# Shaping a nanobody against a pterin pyrophosphokinase

How can a binder cover nonpolar side chains while accommodating the charged and polar groups around them? That is the problem at this site on 2-amino-4-hydroxy-6-hydroxymethyldihydropteridine pyrophosphokinase from Prevotellaceae. Every structure and outcome here is a computed prediction, and none has been measured.

Target sequence: MSKKRQLILALGTNHHRQENMRLAQAHLHDLLRDIEFSSSALTAAIGEFPGTYLNCVGRATTSLMLCELQTKFKAIEASCGDSREKREAGCIEMDIDILKYGEERLHEADWDRAYIQRLLIELYSR

Starting nanobody: QVQLVETGGGLVQPGGSLRLSCTASGFTSSSNITTWYRQAPGKQRELVAVISSSGDITNYTDSVRGRFTISRDNTKNMVYLQMNSLKPEDTAVYYCNVLLSDSWGQGTQVTVSS

Folding the sequences together gives this model.
């Protein structure tokens, strides 16, 4: 029998933002049937790439292993138009990060970001 | 591993007030979204209030909005729940926890009764 693990995702895009967020969420629903997303929020860029990002967080459960999820998320990013060349030019069509997999936190610095906490609080206060 | 301990429960009359405290012991991780939950007899545990690690962002379940206030003092590693205008339906064991933690303390009993 497959173990179900808690999964928390962060999605971000600075290019074709509304369309790419919609496409990524649709693909994630196909992969993770129980996924629920926060509202989407605009933020200023963090790090070296300028621009405004549209962000959301999602919660789901999964029996997939972490490496399988990472492979599938890369495919979803690519379906939104993501490529190495575009990222090098500062264009983030879609970025899907795993913040929590089972009992482990990943991307720990992101957990401190105010917009991440706002979206998580929104999602878990329903 | 952080241990969270709930205190401040008791017996109060309807309309009364209580202040619950959530005290950390041991090492704290850098950033913790902290929640108050409650569980009444025969019911599932439900979220009551949540506060961001800095204290700037809060939210509440609808049944307590306007009556309960969550706050924190990060210099003391304390999180509080001020409960005003208490009603019999607020009777429950109250728990504090880090968001998404599976580890639960003993809780503190709040009983609102004439």
């Amino acid at each position: 029998m497959s173990k179900k693990r808690q999964l928390i995702l962060a999605l971000g895009t600075n290019h074709h933002r509304q369309e790419n967020m919609r496409l990524a969420q649709a693909h994630l629903h196909d992969l993770l049937r129980d996924i629920e997303f926060s509202s989407s929020a605009l933020t200023a860029a963090i790090g070296e790439f300028p621009g405004t990002y549209l962000n959301c967080v999602g919660r789901a459960t999964t029996s997939l292993m972490l490496c399988e999820l990472q492979t599938k998320f890369k495919a979803i990013e690519a379906s939104c138009g993501d490529s190495r060349e575009k990222r090098e030019a500062g264009c983030i069509e879609m970025d899907i990060d795993i913040l929590k997999y089972g009992e482990e936190r990943l991307h720990e610095a992101d957990w401190d970001r105010a917009y991440i906490q706002r979206l998580l609080i929104e999602l878990y206060s329903r | 591993q952080v241990q969270l301990v709930e205190t401040g429960g008791g017996l109060v009359q309807p309309g009364g007030s209580l202040r619950l405290s959530c005290t950390a012991s041991g090492f704290t991780s850098s950033s913790n979204i902290t929640t108050w939950y409650r569980q009444a007899p025969g019911k599932q545990r439900e979220l009551v209030a949540v506060i961001s690690s800095s204290g700037d962002i809060t939210n509440y379940t609808d049944s307590v909005r306007g009556r309960f206030t969550i706050s924190r003092d990060n210099t003391k590693n304390m999180v509080y729940l001020q409960m005003n205008s208490l009603k019999p339906e607020d009777t429950a064991v109250y728990y504090c926890n880090v968001l998404l933690s599976d580890s639960w303390g003993q809780g503190t009993q709040v009983t609102v009764s004439s």

Numbering is sequential along each chain, with no antibody scheme applied. Initially, binder I33, V50 and I57 rest on a target helix carrying Q117, R118, L120 and I121. CDR1 reaches target R105 on a strand, while CDR3 meets target I8, K100, W111 and Y124.

## S31K and N59I

What happens with lysine in CDR1 and isoleucine in CDR2? The S31K/N59I mutant is expected to be a far weaker binder than the start. Binder S31 originally hydrogen bonds to target R105 and Q117, and binder N59 to target S125. The mutant cannot be placed reliably, so its contacts are unknown, and neither mutation can be blamed alone.

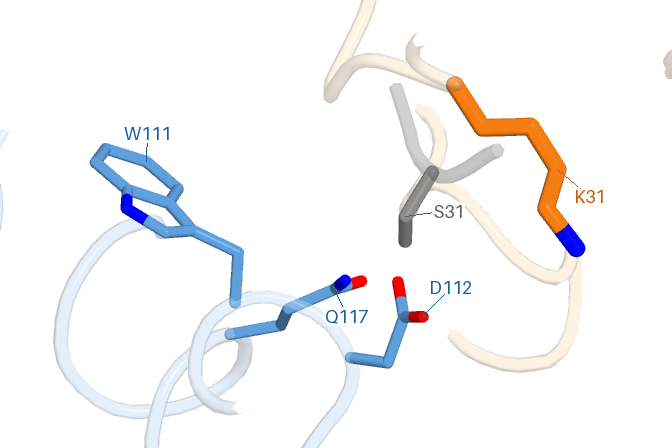
S31K, with the old side chain gray, the new one orange, and target W111, D112 and Q117 blue. Dashes in these pictures mark polar contacts in a single prediction; the text counts only contacts that most of the models share.

## L100Y

How does tyrosine fare in CDR3? L100Y is predicted to be harmless but no improvement, so leucine stays. Tyrosine still touches target I8, K100 and W111, leaves Y124, and hydrogen bonds to R105 and, through its backbone, Q6. These gains and losses may cancel.

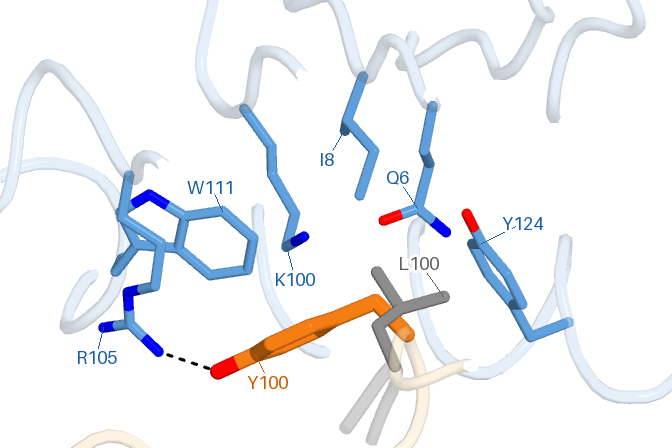
L100Y among target Q6, I8, K100, R105, W111 and Y124.

## T34M

What does exchanging a CDR1 threonine for methionine do? T34M is predicted to boost binding and is carried forward. Neither side chain makes a steady target contact, but binder S29 gains a hydrogen bond to target E108, and framework L47 settles against target S125. The benefit is presumably indirect, perhaps from altered packing within the nanobody.

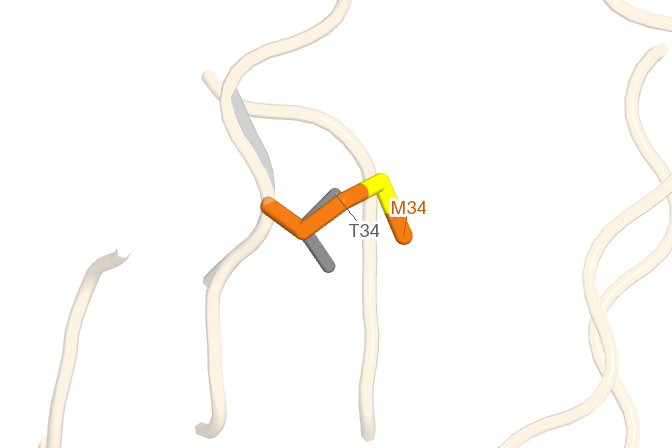
T34M, with no target residue near enough to draw.

## S29F

How does a phenyl ring early in CDR1 compare with the best design so far? S29F is expected to reduce affinity. Phenylalanine cannot replace serine's hydrogen bond to target E108 and finds no lasting partner. Binder S31 also loses bonds to target R105, W111 and D112, which a new bond from binder N32 to R105 apparently does not offset.

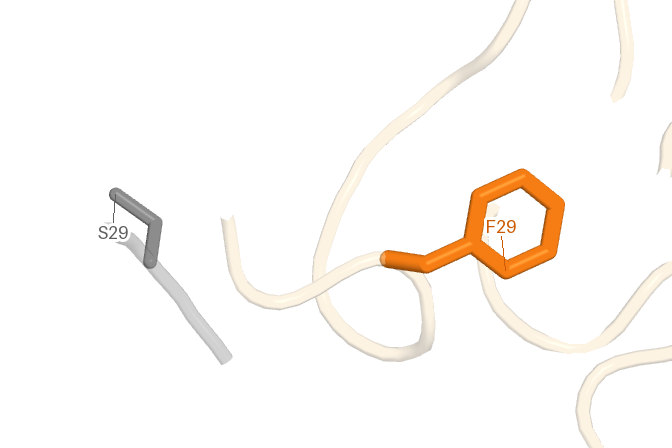
S29F, with the old binder laid onto the new pose and no target residue close enough to show.

## S53F

And phenylalanine in CDR2? The predicted effect of S53F is neutral, and it is not kept. The side-chain hydrogen bond to target Q117 disappears while the backbone bond survives. CDR1 trades several bonds for new backbone links to target R105 and Q117, which may compensate.

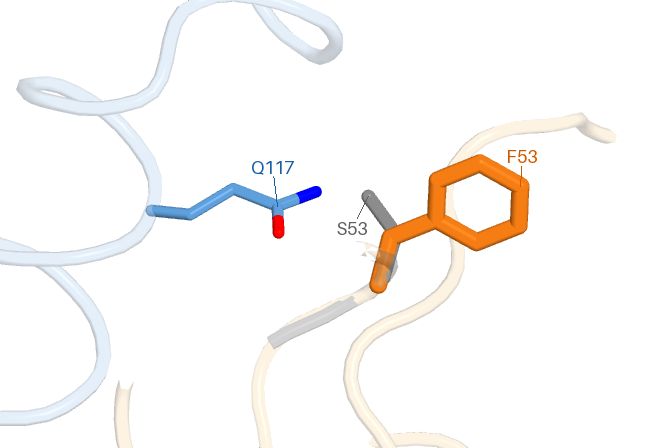
S53F beside target Q117.

## S30D and N59K

What follows from an acid in CDR1 and a base in CDR2? S30D with N59K is predicted to diminish binding sharply. Binder position 30 moves from grazing target D112 to grazing E108, while binder K59 touches target I121 and hydrogen bonds to S125. Aspartate may be repelled by its acidic neighbors, but the two mutations are not separated.

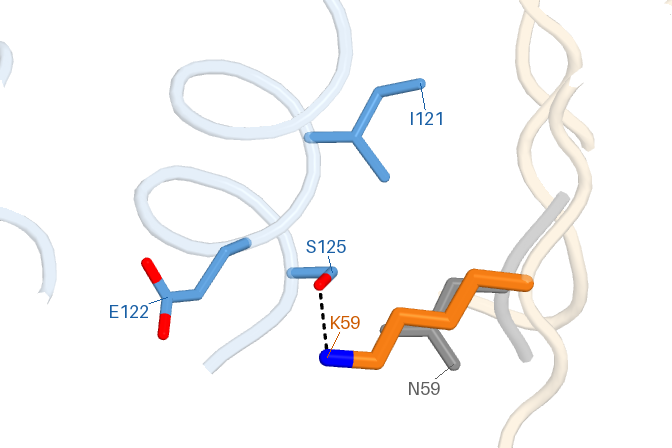
N59K near target I121, E122 and S125.

## S52V

What if a CDR2 serine becomes valine? S52V is expected to reduce affinity greatly. Serine only brushes target Q117 and I121, yet the mutant has no dependable binding orientation. A branched, nonpolar side chain may not fit so near the helix.

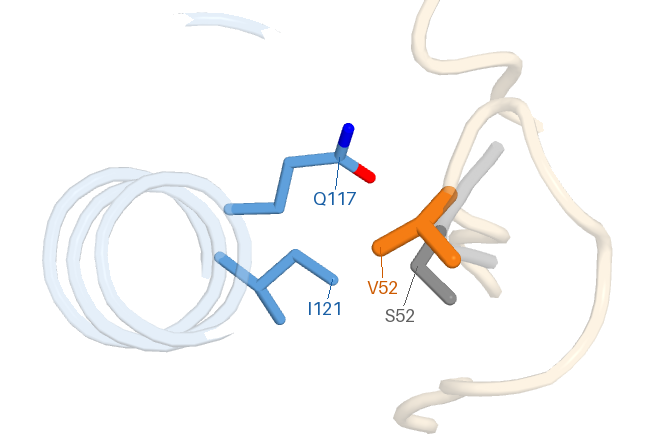
S52V beside target Q117 and I121.

## L100F

How does phenylalanine compare with leucine in CDR3? The predicted effect of L100F is negative. Both touch target I8, K100 and Y124, with the ring exchanging Q6 for W111. Since tyrosine is tolerated in the starting design, its hydrogen bonds may repay a cost of bulk that phenylalanine cannot.

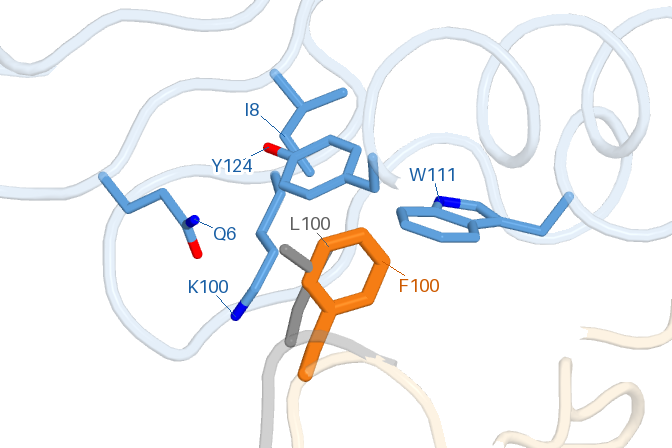
L100F among target Q6, I8, K100, W111 and Y124.

## S52W

What does tryptophan do in CDR2? S52W is predicted to be very harmful. Serine's light touch on target Q117 and I121 gives way to a complex that cannot be modelled with confidence. The large indole probably leaves the helix too little room.

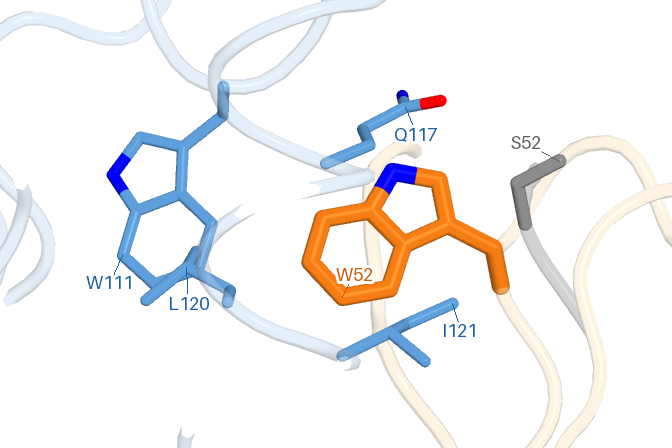
S52W with target W111, Q117, L120 and I121.

## S29R

How does arginine fare early in CDR1? S29R is expected to leave affinity about unchanged, so serine remains. The hydrogen bond to target E108 becomes a salt bridge, but arginine also lies against the positively charged target R105. Attraction and repulsion plausibly balance.

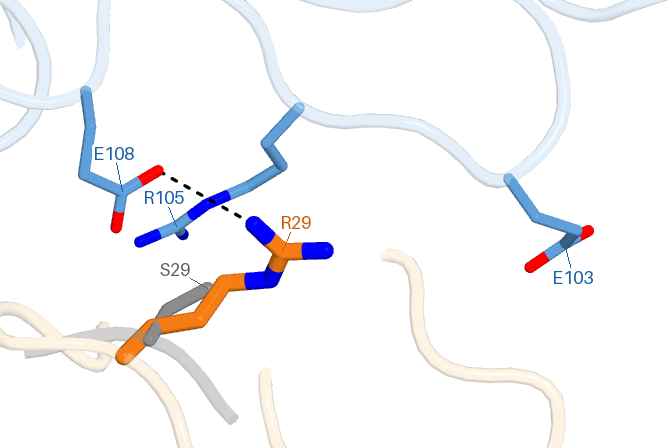
S29R near target E103, R105 and E108.

## S52H

What about a polar ring in CDR2? The S52H mutant is expected to be a much weaker binder. No trustworthy arrangement emerges once histidine replaces the serine beside target Q117 and I121. The ability to hydrogen bond seems insufficient here, which points toward size.

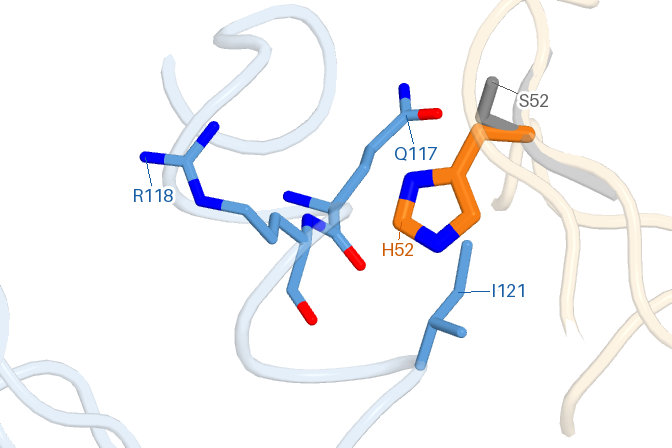
S52H laid onto the earlier design's pose, with target Q117, R118 and I121.

## S52L

And leucine at the same position? The predicted effect of S52L is strongly negative. Leucine might seem a natural partner for target I121, which serine merely skims, but the mutant's placement is uncertain. Crowding would account for all four replacements.

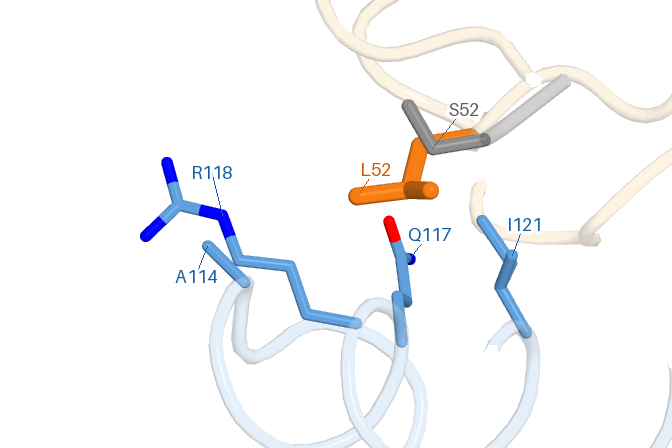
S52L with target A114, Q117, R118 and I121.

## L99Y

What if the other CDR3 leucine becomes tyrosine? L99Y is predicted to diminish binding. Tyrosine keeps leucine's contact with target Y124, and both touches target L120 and hydrogen bonds to its backbone. These added contacts do not explain the decline.

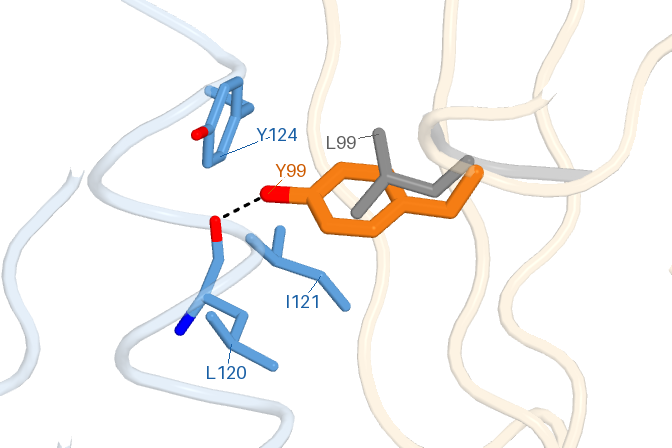
L99Y beside target L120, I121 and Y124.

## S53W and L99F

How do aromatic residues in CDR2 and CDR3 combine? S53W with L99F is expected to reduce affinity. Binder W53 retains only the backbone bond to target Q117, and binder F99 reaches target L120 as well as Y124. Binder S31 loses its earlier bonds to target R105, W111 and Q117, gaining a backbone bond to Q117. Either mutation could be responsible.

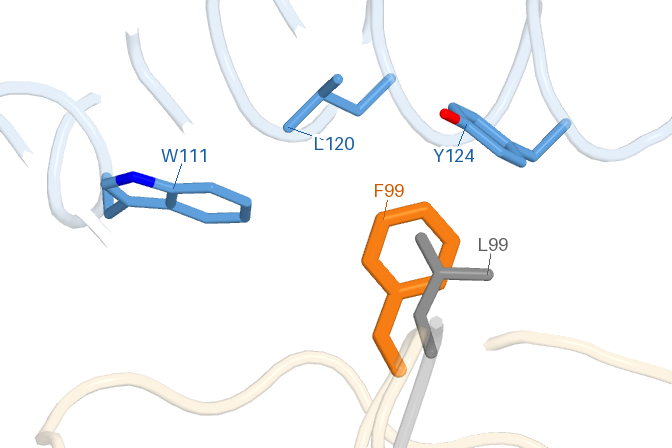
L99F with target W111, L120 and Y124.

## S53N

What does swapping a CDR2 hydroxyl for an amide do? S53N is predicted to be harmful. Asparagine keeps the backbone bond to target Q117 but loses the side-chain bond. Phenylalanine gives up that same bond without penalty, so this loss is an incomplete explanation.

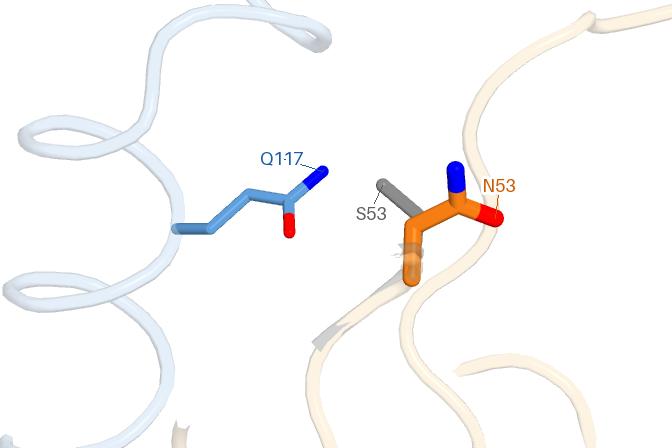
S53N beside target Q117.

## L100A

What happens when a CDR3 leucine is cut back to alanine? L100A is expected to enhance affinity and joins T34M in the best design so far. Alanine lets go of target Q6 and I8 but stays against K100 and Y124, while binder D102 gains a backbone hydrogen bond to target E103. The smaller side chain may let the loop settle more comfortably.

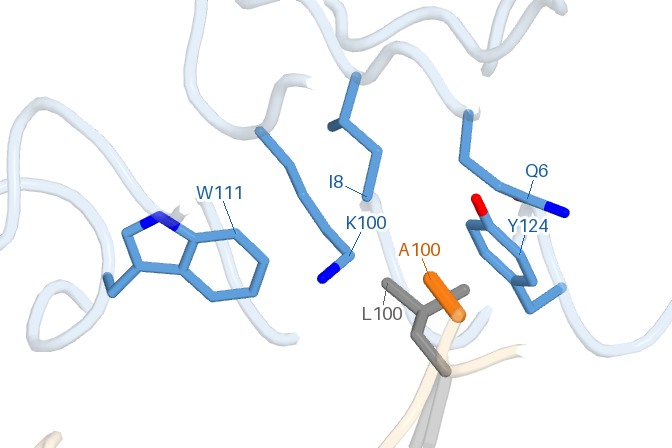
L100A among target Q6, I8, K100, W111 and Y124.

## S31N and N59R

How do asparagine in CDR1 and arginine in CDR2 fare together? The S31N/N59R mutant is expected to be a weaker binder. Binder N31 preserves serine's bonds to target R105 and D112, whereas binder R59 leaves target S125 for I121. Binder S29 loses its bond to target E108 as binder N32 gains one to target R105. The lost bonds may matter, though neither mutation is isolated.

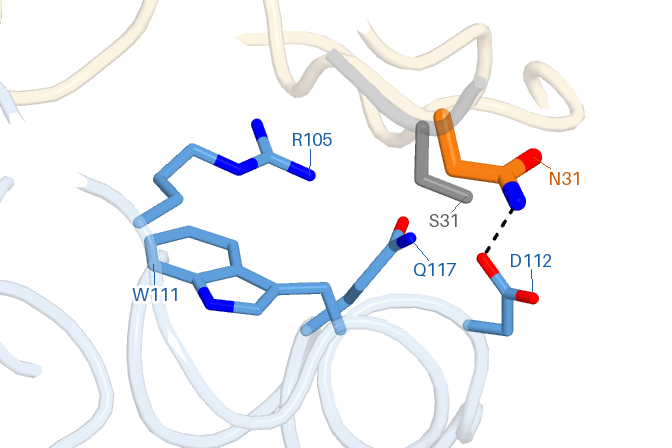
S31N with target R105, W111, D112 and Q117.

## S30R and S101R

What about arginines in CDR1 and CDR3? S30R with S101R is predicted to be helpful, and both are kept. Binder R30 turns a glancing contact with target D112 into a salt bridge. Binder R101, like serine, hardly meets target E103, while binder D102 loses both its backbone bond to E103 and its unfavorable closeness to that like charge. Positive charge plausibly suits these acidic surroundings, but the credit belongs to the pair.

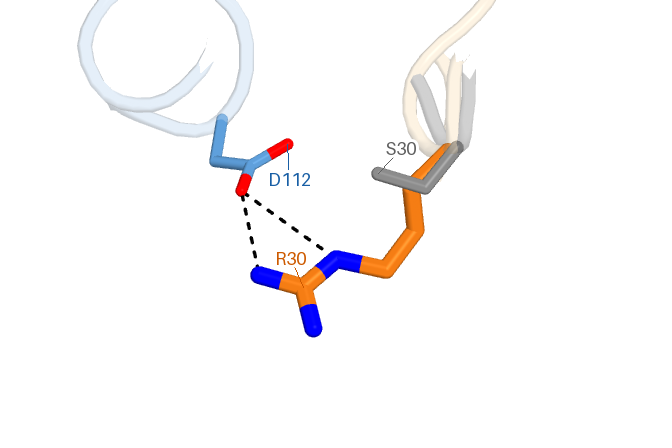
S30R beside target D112.

## S31E

What does glutamate do next to the new CDR1 arginine? S31E is predicted to diminish binding. Serine's hydrogen bonds to target R105 and D112 give way to a faint contact with R105. Binder R30 loses its salt bridge, and binder S29 its bond to target E108, although binder N32 gains one to R105. Repulsion from target D112 may displace the loop.

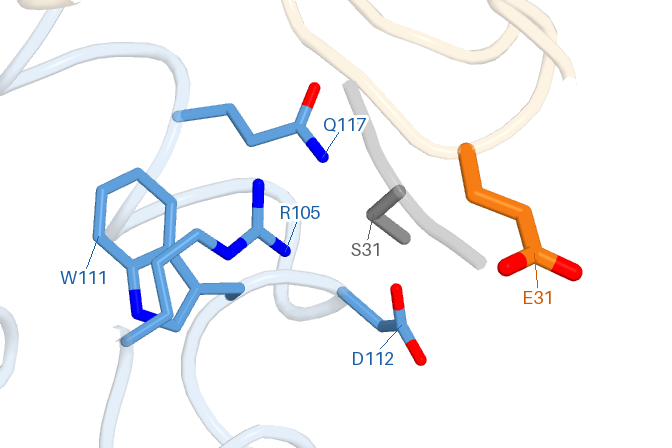
S31E with target R105, W111, D112 and Q117.

## What this target wants from a binder

The best design overall carries S30R, T34M, L100A and S101R, and is expected to be a far stronger binder than the start, with a confidently modelled interface.

Final sequence: QVQLVETGGGLVQPGGSLRLSCTASGFTSRSNIMTWYRQAPGKQRELVAVISSSGDITNYTDSVRGRFTISRDNTKNMVYLQMNSLKPEDTAVYYCNVLARDSWGQGTQVTVSS

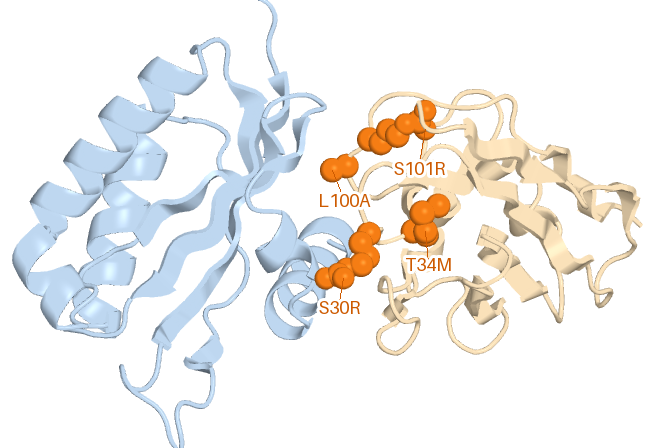
The final complex, with the target pale blue, the binder pale orange and the mutated side chains as orange spheres.

The predictions favor a nonpolar center, with binder I33, V50 and I57 around target I121, framework L47 against target S125, and binder L99 and A100 against target Y124. Of these, only positions 99 and 100 are varied. Leucine does best at 99 and alanine at 100, and aromatic rings improve neither.

Around that center, the favored residues are small and polar. Binder S29 hydrogen bonds to target R105 and E108, binder S31 to target R105 and D112, binder S53 to target Q117, and binder N59 to target S125. The predictions also favor methionine at binder position 34, away from direct contact, and the arginine pair at 30 and 101, with R30 bridging to target D112.

Above all, they argue against enlarging binder S52, however slight its contacts look. They also disfavor glutamate at binder position 31 and, less certainly because the mutations come in pairs, aspartate at 30 and replacements of N59.